Researcher: The starting design is a 72-residue minibinder against an archaeal Brix domain-containing protein.

The target sequence is: MIGLLITTGKNADSNSRLIAKALFLCVPGSRILWRGRRTLRSMVSKARKQHMTRLCVIQKNSGEGHSLGVLQIGTASWSWLSPAIEITAVSSPKIAKKLKQSTCLKITGKRSKDLGALISHCNSNEKAESRISATSKRISFHLSNIKLLSLGVSYEKHK

The binder starts as: SAEEARVRRRLRRLFRDHPFLRNFGDEFKDDPAPPAGASGRALTPEQERIYERAERLYDRLERLERRRRAAQ

Folding the sequences together gives this model.
């Protein structure tokens, strides 16, 4: 079962929203629910009601940068998955075209298994419409051969 | 403001009437825990409804406070 709800922290900036939108466009079946002033627990409750098993939270750090974390949602509990992804740079090219959510995603790169596990995605043999390339230092998002976003990243294991 | 004071009074009453909320006070603040391997506590459906009432009151209070500060 694959169900990914995507949101931001309470004090989202434009880059938080750009990252969320790129992820939404590339990941079939995912949905965005903007955070507003809801607590994390309330976001989890809403994800459960939509039958989502994962909640992705893109937070603006108190200093510079962003983080991307994913919660695993169980029946009565929830917990952060490892790794967290620290985002040190956001590069967003200008896109004039309106885009629809992908129907088939392929995750590539040396860190593809880490990202795939976080969002519960397994590549298929079907022709991909979207691609996420995940390496040790960069994650990039493409849809219909259009680059949506490029992120400078590092992967942080929970302590 | 009179509206802020009214909302604060309703929050105090809600926490008085439902003491379990005191274990969750930090969750209503702006600074969520970093994504680390912590898990949340389960709530009953009735407790969820009460938690959501507290959440709505905090949301209203924050909006009122922002409006007041923007007017200064």
């Amino acid at each position: 079962m694959i169900g990914l709800l995507i949101t931001t922290g309470k004090n989202a900036d434009s880059n938080s929203r750009l990252i969320a939108k790129a992820l939404f466009l590339c990941v079939p079946g995912s949905r965005i629910l903007w955070r507003g002033r809801r607590t994390l627990r309330s976001m989890v409750s809403k994800a459960r009601k939509q039958h989502m098993t994962r909640l992705c939270v893109i937070q603006k750090n108190s200093g510079e940068g962003h983080s991307l974390g994913v919660l695993q949602i169980g029946t009565a509990s929830w917990s952060w998955l490892s790794p967290a992804i620290e985002i040190t740079a956001v590069s967003s090219p200008k896109i004039a075209k309106k885009l629809k959510q992908s129907t088939c995603l392929k995750i590539t790169g040396k860190r593809s298994k880490d990202l795939g596990a976080l969002i519960s995605h397994c590549n298929s043999n079907e022709k991909a419409e979207s691609r996420i390339s995940a390496t040790s230092k960069r994650i990039s998002f493409h849809l219909s051969n259009i680059k949506l976003l490029s992120l400078g990243v590092s992967y942080e294991k929970h302590k | 403001s009179a509206e802020e004071a009214r909302v604060r009074r309703r929050l105090r009453r809600l926490f008085r009437d439902h003491p379990f909320l005191r274990n969750f006070g930090d969750e209503f603040k702006d600074d969520p825990a970093p994504p680390a391997g912590a898990s949340g506590r389960a709530l009953t459906p009735e407790q969820e409804r009460i938690y959501e009432r507290a959440e709505r009151l905090y949301d209203r209070l924050e909006r009122l406070e922002r409006r007041r500060r923007a007017a200064q």

How does it sit?

Modeller: The structures and the changes in binding are all computed predictions, not laboratory measurements. A binder loop and short strand follow the edge of a target sheet, with binder Ala38 and Gly40 pairing backbones with target Trp80 and Trp78. Phe24 and Glu27 in the binder's second helix, and Leu43 in a loop, meet target Arg41. In the third helix, Tyr51 and Glu55 hydrogen-bond to target Thr39, and Glu62 forms a salt bridge with target Arg37.

Researcher: What happens with Ala33→Gly and Ala38→Tyr?

Modeller: The mutant is predicted to bind worse than the start. Both sit in the binder's long loop, where Ala33 grazes target Gln59 and Trp80 and Ala38 supplies a backbone bond. The mutant has no reliable placement, so its contacts cannot explain the loss, and neither mutation is kept.

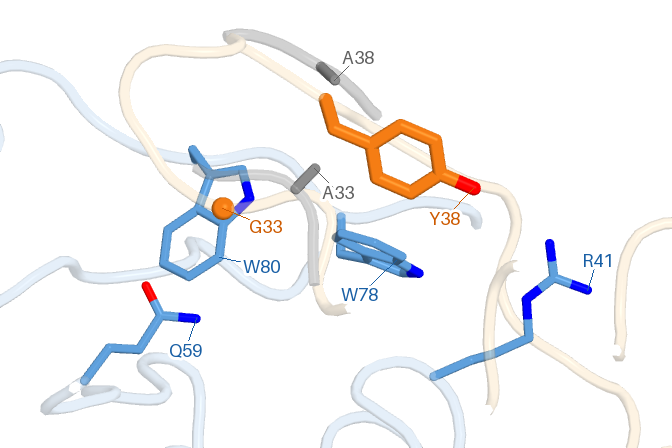
Ala38→Tyr and Ala33→Gly near target Arg41, Gln59, Trp78 and Trp80, with old side chains gray, new ones orange and target residues blue. Here and below, any dashes link polar atoms that lie close in one sampled model; a bond that most other predictions lack is treated as absent in the text.

Researcher: And Glu27→Val, Gly37→Phe, Ala38→Gly and Ala42→Lys?

Modeller: The modelled interaction gets far weaker, and the pose is uncertain. Valine cannot make Glu27's salt bridge to target Arg41, which may matter. But the three loop mutations also alter positions by target Trp80 and Ala76, so none can be singled out.

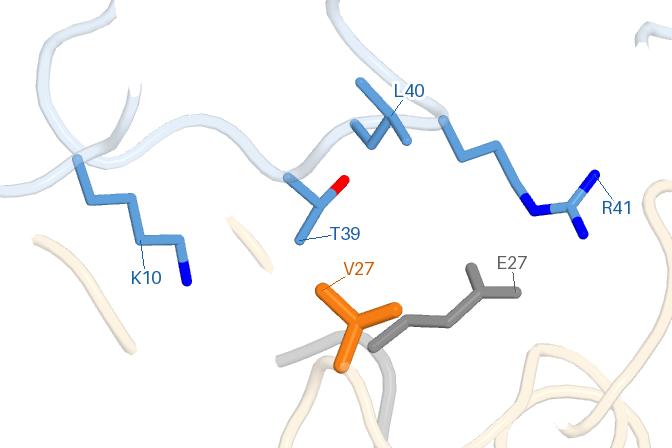
Glu27→Val laid onto the earlier pose, with target Lys10, Thr39, Leu40 and Arg41.

Researcher: How about Pro34→Val, Ala38→Gln, Arg41→Lys and Glu52→Ile?

Modeller: This mutant is predicted to bind far worse, with no dependable docking. In the start, binder Pro34 only brushes target Trp80, Ala38 and Arg41 bond through backbone, and Glu52 has no steady partner. Losing proline might loosen the loop, though the contacts leave the cause open.

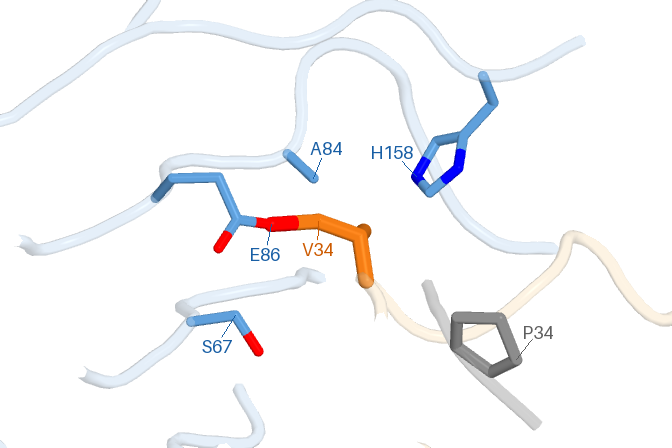
Pro34→Val with target Ser67, Ala84, Glu86 and His158.

Researcher: What does Leu43→Phe do alone?

Modeller: It weakens the modelled interaction. Leucine, just past the binder's strand, rests against target Arg41, and phenylalanine touches both that residue and target Ser42. The ring may suit the space less well despite reaching further.

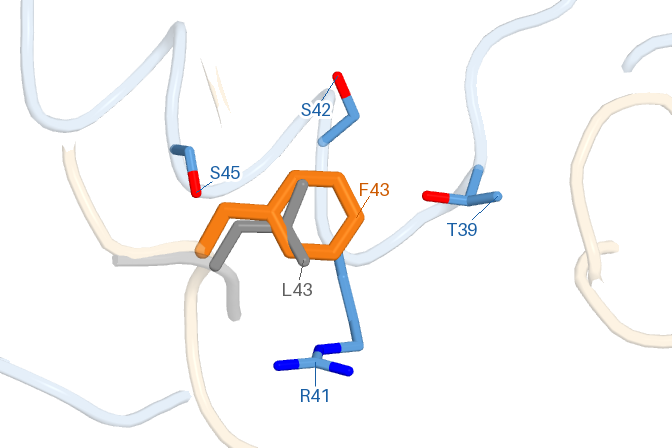
Leu43→Phe, the old binder laid onto the new pose, with target Thr39, Arg41, Ser42 and Ser45.

Researcher: And Arg41→Glu, in the binder's strand?

Modeller: Predicted binding is worse. The backbone hydrogen bond to the target's own Arg41 survives, and binder Pro34 gains contact with target Gln59. An acid might seem apt near an arginine, but no salt bridge appears, and the contacts do not account for the decline.

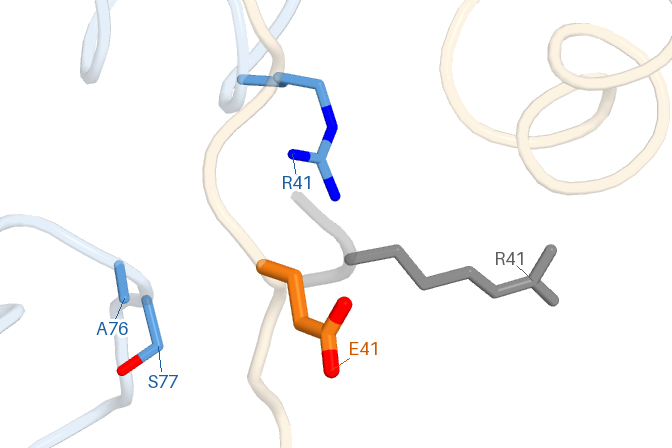
Binder Arg41→Glu with target Arg41, Ala76 and Ser77.

Researcher: What about Asp30→Thr, Gly37→Phe, Leu43→Met and Glu62→Asp?

Modeller: Together they make the modelled interaction far weaker, leaving no trustworthy pose. Binder Asp30 has no steady contact to lose. Phenylalanine could crowd the loop by target Trp80, methionine changes the surface against target Arg41, and aspartate may fall short of target Arg37. Any could contribute, and the start remains the running best.

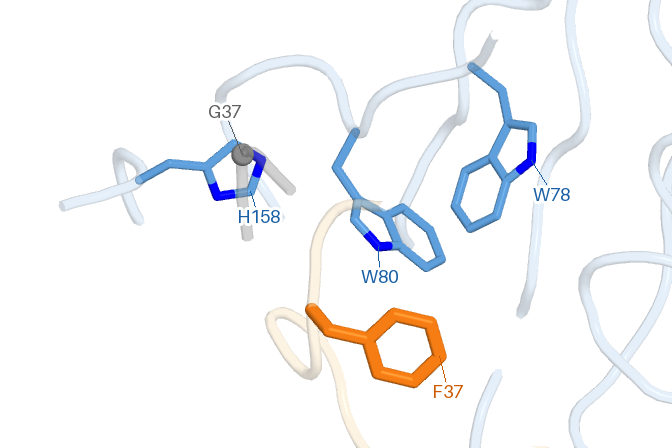
Gly37→Phe laid onto the earlier pose, with target Trp78, Trp80 and His158.

Researcher: What comes of Ala33→Gly with Arg41→His?

Modeller: The mutant is predicted to bind better and becomes the running best. Gly33 now makes a backbone hydrogen bond to target Gln59, while His41 retains the backbone bond to target Arg41. Binder Asp31 gains contacts with target Lys10 and Gln59, and Pro34 with target Gly69. Glycine may let the loop settle closer, and histidine removes a positive charge near a basic surface, but their shares cannot be separated.

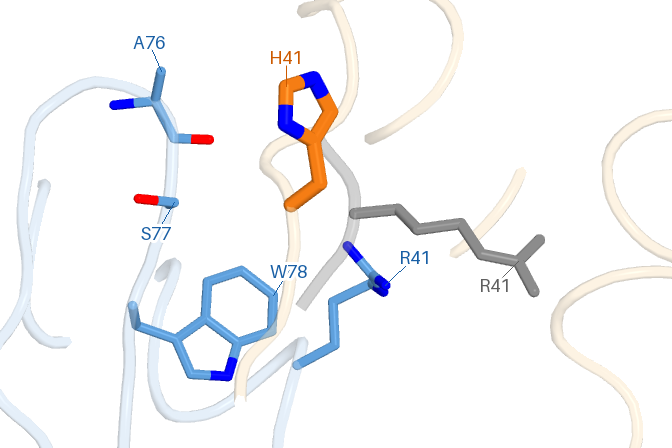
Binder Arg41→His with target Arg41, Ala76, Ser77 and Trp78.

Researcher: From there, Arg8→Glu and Ser39→Val?

Modeller: The modelled interaction gets far weaker, with no settled placement. Ser39, in the binder's strand, lies against target Ser79 in the running best. Arg8 in the first helix has no steady target contact, though reversing its charge could disturb the binder's own fold. The pair is dropped without a clear culprit.

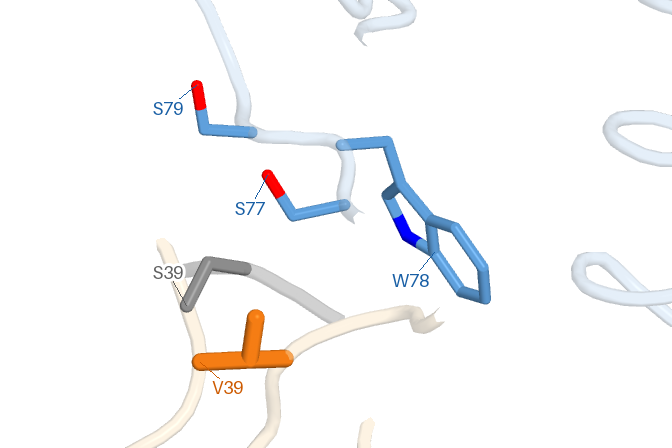
Ser39→Val with target Ser77, Trp78 and Ser79.

Researcher: And Phe24→His, Ala36→Gly, Ser39→Val and Glu62→Tyr?

Modeller: Predicted binding is better, and all four enter the running best. His24 hydrogen-bonds to target Arg41, where phenylalanine only lay against it. Tyr62 rests on target Arg37 in place of the salt bridge. Gly36 grazes target His158, and Val39 grazes target Trp78 and Ser79. Binder Lys29 and Asp30 gain bonds to target Lys10 and Asn11, while Asp31 loses its hold on target Lys10 and Gln59. No one mutation earns the credit, but valine is evidently tolerated in this company.

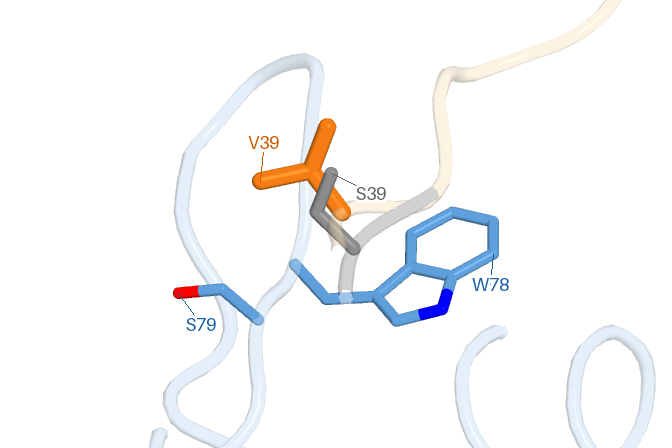
Ser39→Val with target Trp78 and Ser79.

Researcher: What does Leu43→Gln do?

Modeller: It is predicted to bind far worse, and the binder cannot be placed with confidence. Glutamine puts a polar amide where leucine lies against target Arg41. With the phenylalanine result, that suggests both shape and nonpolar character matter here.

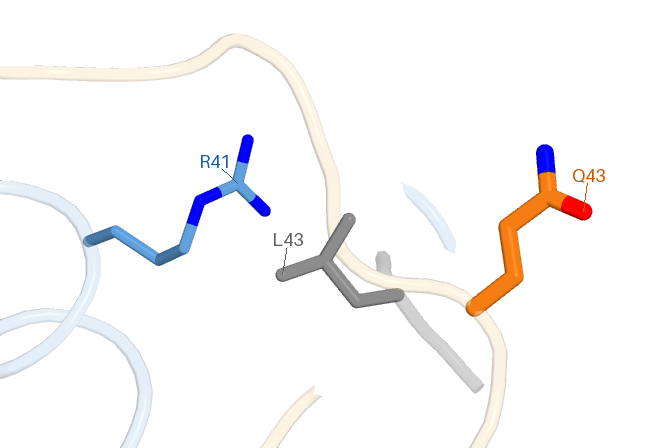
Leu43→Gln laid onto the earlier pose, with target Arg41.

Researcher: How do Gly36→Asn and Ala42→Ser fare?

Modeller: The modelled interaction is about unchanged, so neither is kept. Ser42 preserves the backbone pairing with target Ala76 and adds hydrogen bonds to that backbone and to target Arg48. Asn36 only skims target Trp80 and His158. The added bonds may just replace bonds to water.

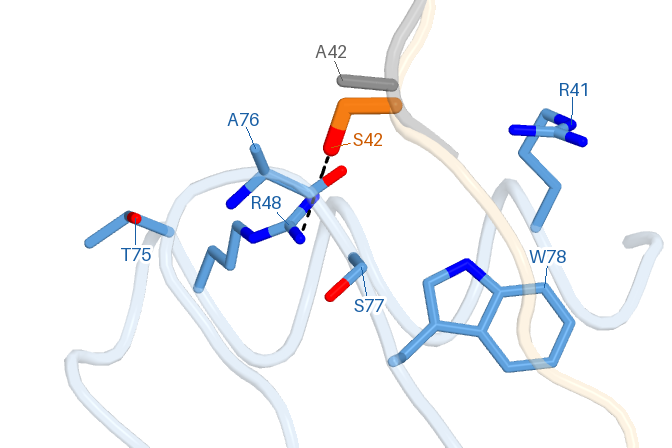
Ala42→Ser with target Arg41, Arg48, Thr75, Ala76, Ser77 and Trp78.

Researcher: And Ala38→Tyr by itself?

Modeller: The modelled interaction gets stronger, and the running best takes the tyrosine. Alanine by now makes only glancing contact with target Trp78, Ser79 and Trp80. Tyrosine nestles against target Leu40, Trp78 and Trp80 and hydrogen-bonds to Trp78, plausibly covering an aromatic patch alanine leaves exposed. Binder Asp31 and Pro32 gain contacts with target Gln59 and Leu40, while Asp30 and Pro35 lose theirs with target Asn11 and Trp80. The same tyrosine with Gly33 fares worse in the starting design, so its benefit seems to depend on the other mutations since carried forward.

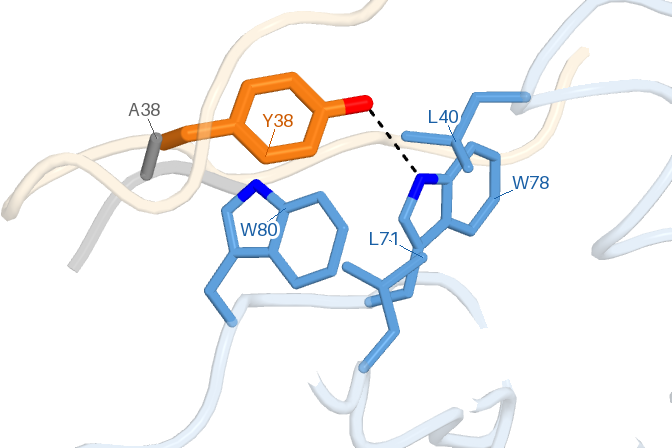
Ala38→Tyr with target Leu40, Leu71, Trp78 and Trp80.

Researcher: What about Pro35→Ser, in the same loop?

Modeller: This mutant is predicted to bind better and is carried forward. Proline only brushes target His158, whereas serine lightly touches target Ala84 and the tail from Glu156 to Lys159. Binder Pro34 also comes to rest on target Ser67. Serine makes no firm contact, so the gain may come from a freer backbone seating its neighbour.

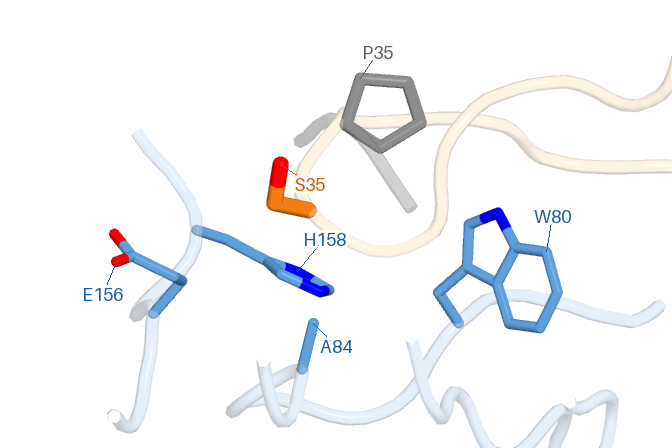
Pro35→Ser with target Trp80, Ala84, Glu156 and His158.

Researcher: And Tyr62→Leu, in the third helix?

Modeller: Predicted binding stays much the same. Tyrosine lies against target Arg37, and leucine has no steady partner, suggesting this contact contributes little. The running best keeps Tyr62.

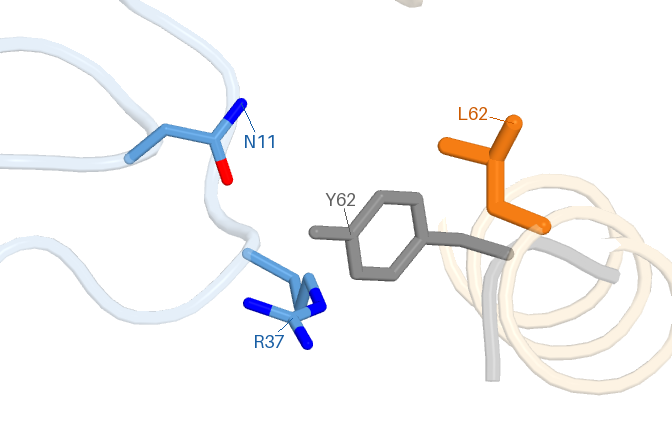
Tyr62→Leu with target Asn11 and Arg37.

Researcher: What happens with Ala42→Phe and Asp59→Glu?

Modeller: There is no appreciable change in the modelled interaction, and neither is adopted. Phe42 keeps the backbone pairing with target Ala76 and spreads over target Val44, Arg48 and Thr75 to Trp78. Binder His41 gains contact with target Ser77, and Glu59 meets target Arg37 as aspartate does. As with serine, extra contact at position 42 brings no evident benefit.

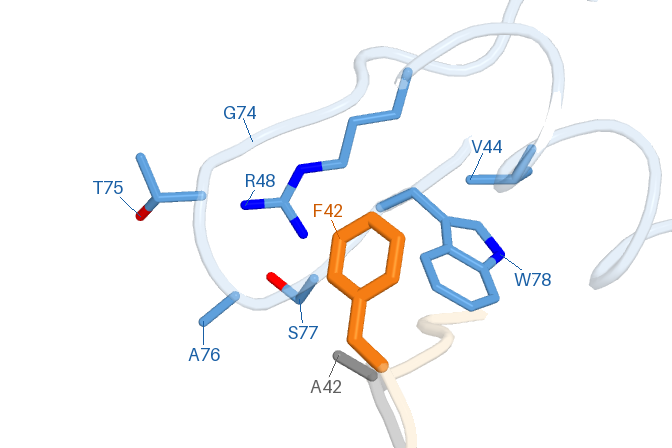
Ala42→Phe with target Val44, Arg48, Gly74, Thr75, Ala76, Ser77 and Trp78.

Researcher: How about Asp31→His, Gly40→Pro, Glu55→Asp and Tyr62→Ala?

Modeller: The mutant is predicted to bind far worse and has no credible pose. Histidine forfeits Asp31's salt bridge to target Arg35. Proline lacks the backbone NH that Gly40 can offer in pairing with target Trp78. Aspartate may be too short for Glu55's bonds to target Thr39 and Ser42, and alanine removes the ring on target Arg37. The blame cannot be divided.

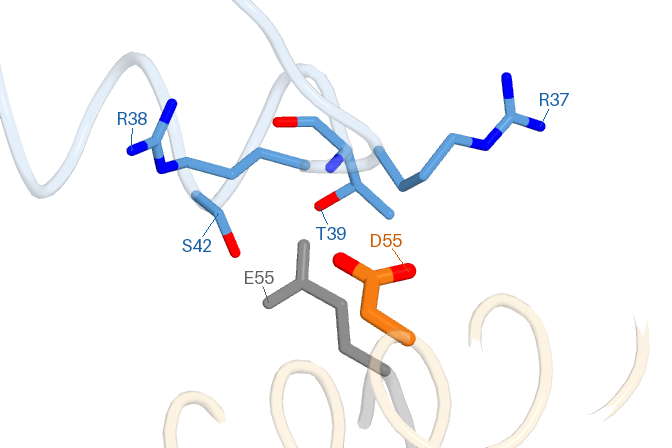
Glu55→Asp laid onto the earlier pose, with target Arg37, Arg38, Thr39 and Ser42.

Researcher: And Leu43→Asp?

Modeller: The modelled interaction gets weaker, although aspartate forms a salt bridge with target Arg41. That apparently does not repay the loss of leucine's close nonpolar fit, in keeping with the other replacements here.

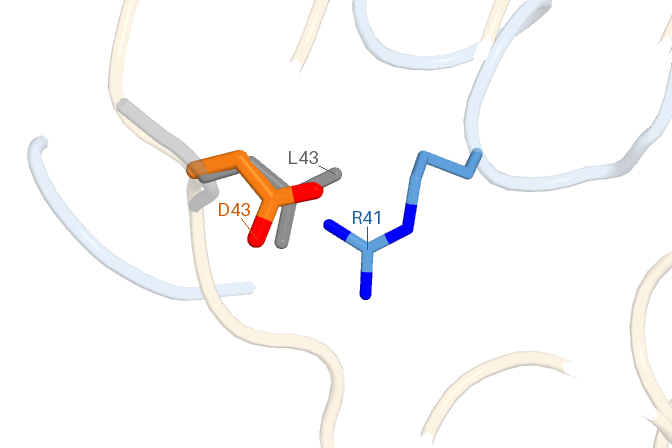
Leu43→Asp with target Arg41.

Researcher: What does Glu27→Asp do?

Modeller: It is predicted to bind worse. The salt bridge to target Arg41 persists and Asp27 also touches target Thr39. However, binder Phe28 loses its backbone bond to target Lys10 and Asp31 its bond to target Gln59, which binder Pro32 now engages. The shorter side chain may pull the second helix out of position.

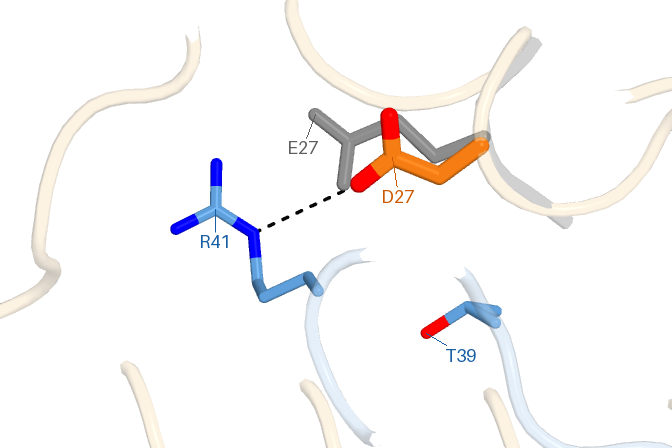
Glu27→Asp with target Thr39 and Arg41.

Researcher: And Phe28→Ala with His41→Tyr?

Modeller: The modelled interaction becomes far weaker, with no reliable pose. Alanine removes the ring that rests on target Thr39, and tyrosine adds bulk where the binder's strand bonds to target Arg41. Either could be responsible, and neither is kept.

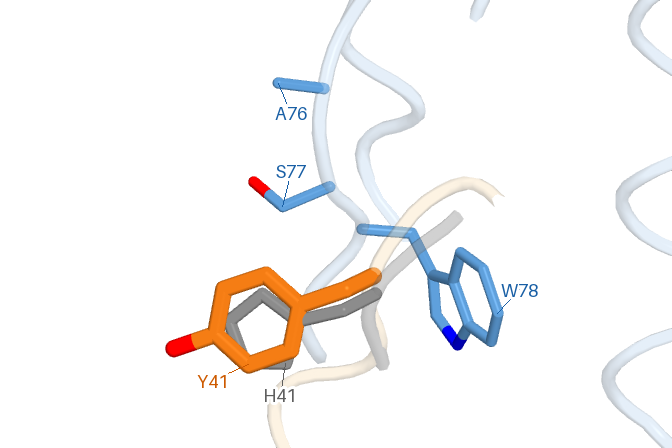
Binder His41→Tyr with target Ala76, Ser77 and Trp78.

Researcher: Which design comes out best overall?

Modeller: The one carrying Phe24→His, Ala33→Gly, Pro35→Ser, Ala36→Gly, Ala38→Tyr, Ser39→Val, Arg41→His and Glu62→Tyr. It is predicted to bind far better than the start, with a confidently modelled interface.

Its sequence is: SAEEARVRRRLRRLFRDHPFLRNHGDEFKDDPGPSGGYVGHALTPEQERIYERAERLYDRLYRLERRRRAAQ

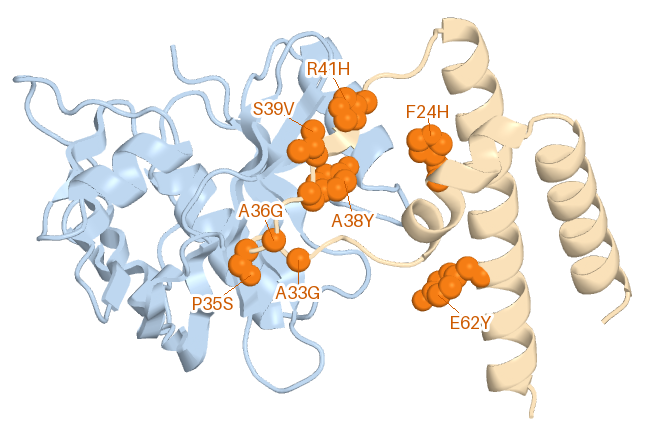
The whole final complex, target pale blue and binder pale orange, with side chains that differ from the start as orange spheres.

Researcher: So what does this target want from a binder?

Modeller: The predictions favor backbone pairing from binder Gly40 and Ala42 to target Trp78 and Ala76, with a tyrosine at 38 covering target Leu40, Leu71, Trp78 and Trp80. That tyrosine helps in a loop already carrying glycines at 33 and 36, and serine is then preferred to proline at 35.

Around target Arg41, they favor leucine at binder position 43 and a full-length glutamate at 27. Histidines at 24 and 41 fit too, though each arrives with other mutations. Binder Phe28, Tyr51 and Glu55 hold target Thr39, and Asp31 pairs with target Arg35, but none is tested alone.

They argue against polar or aromatic replacements for binder Leu43, shortening Glu27, an acid at 41 and, less certainly, proline in the strand. Binder positions 42 and 62 tolerate some variety, and an extra contact or salt bridge does not by itself mean better predicted binding.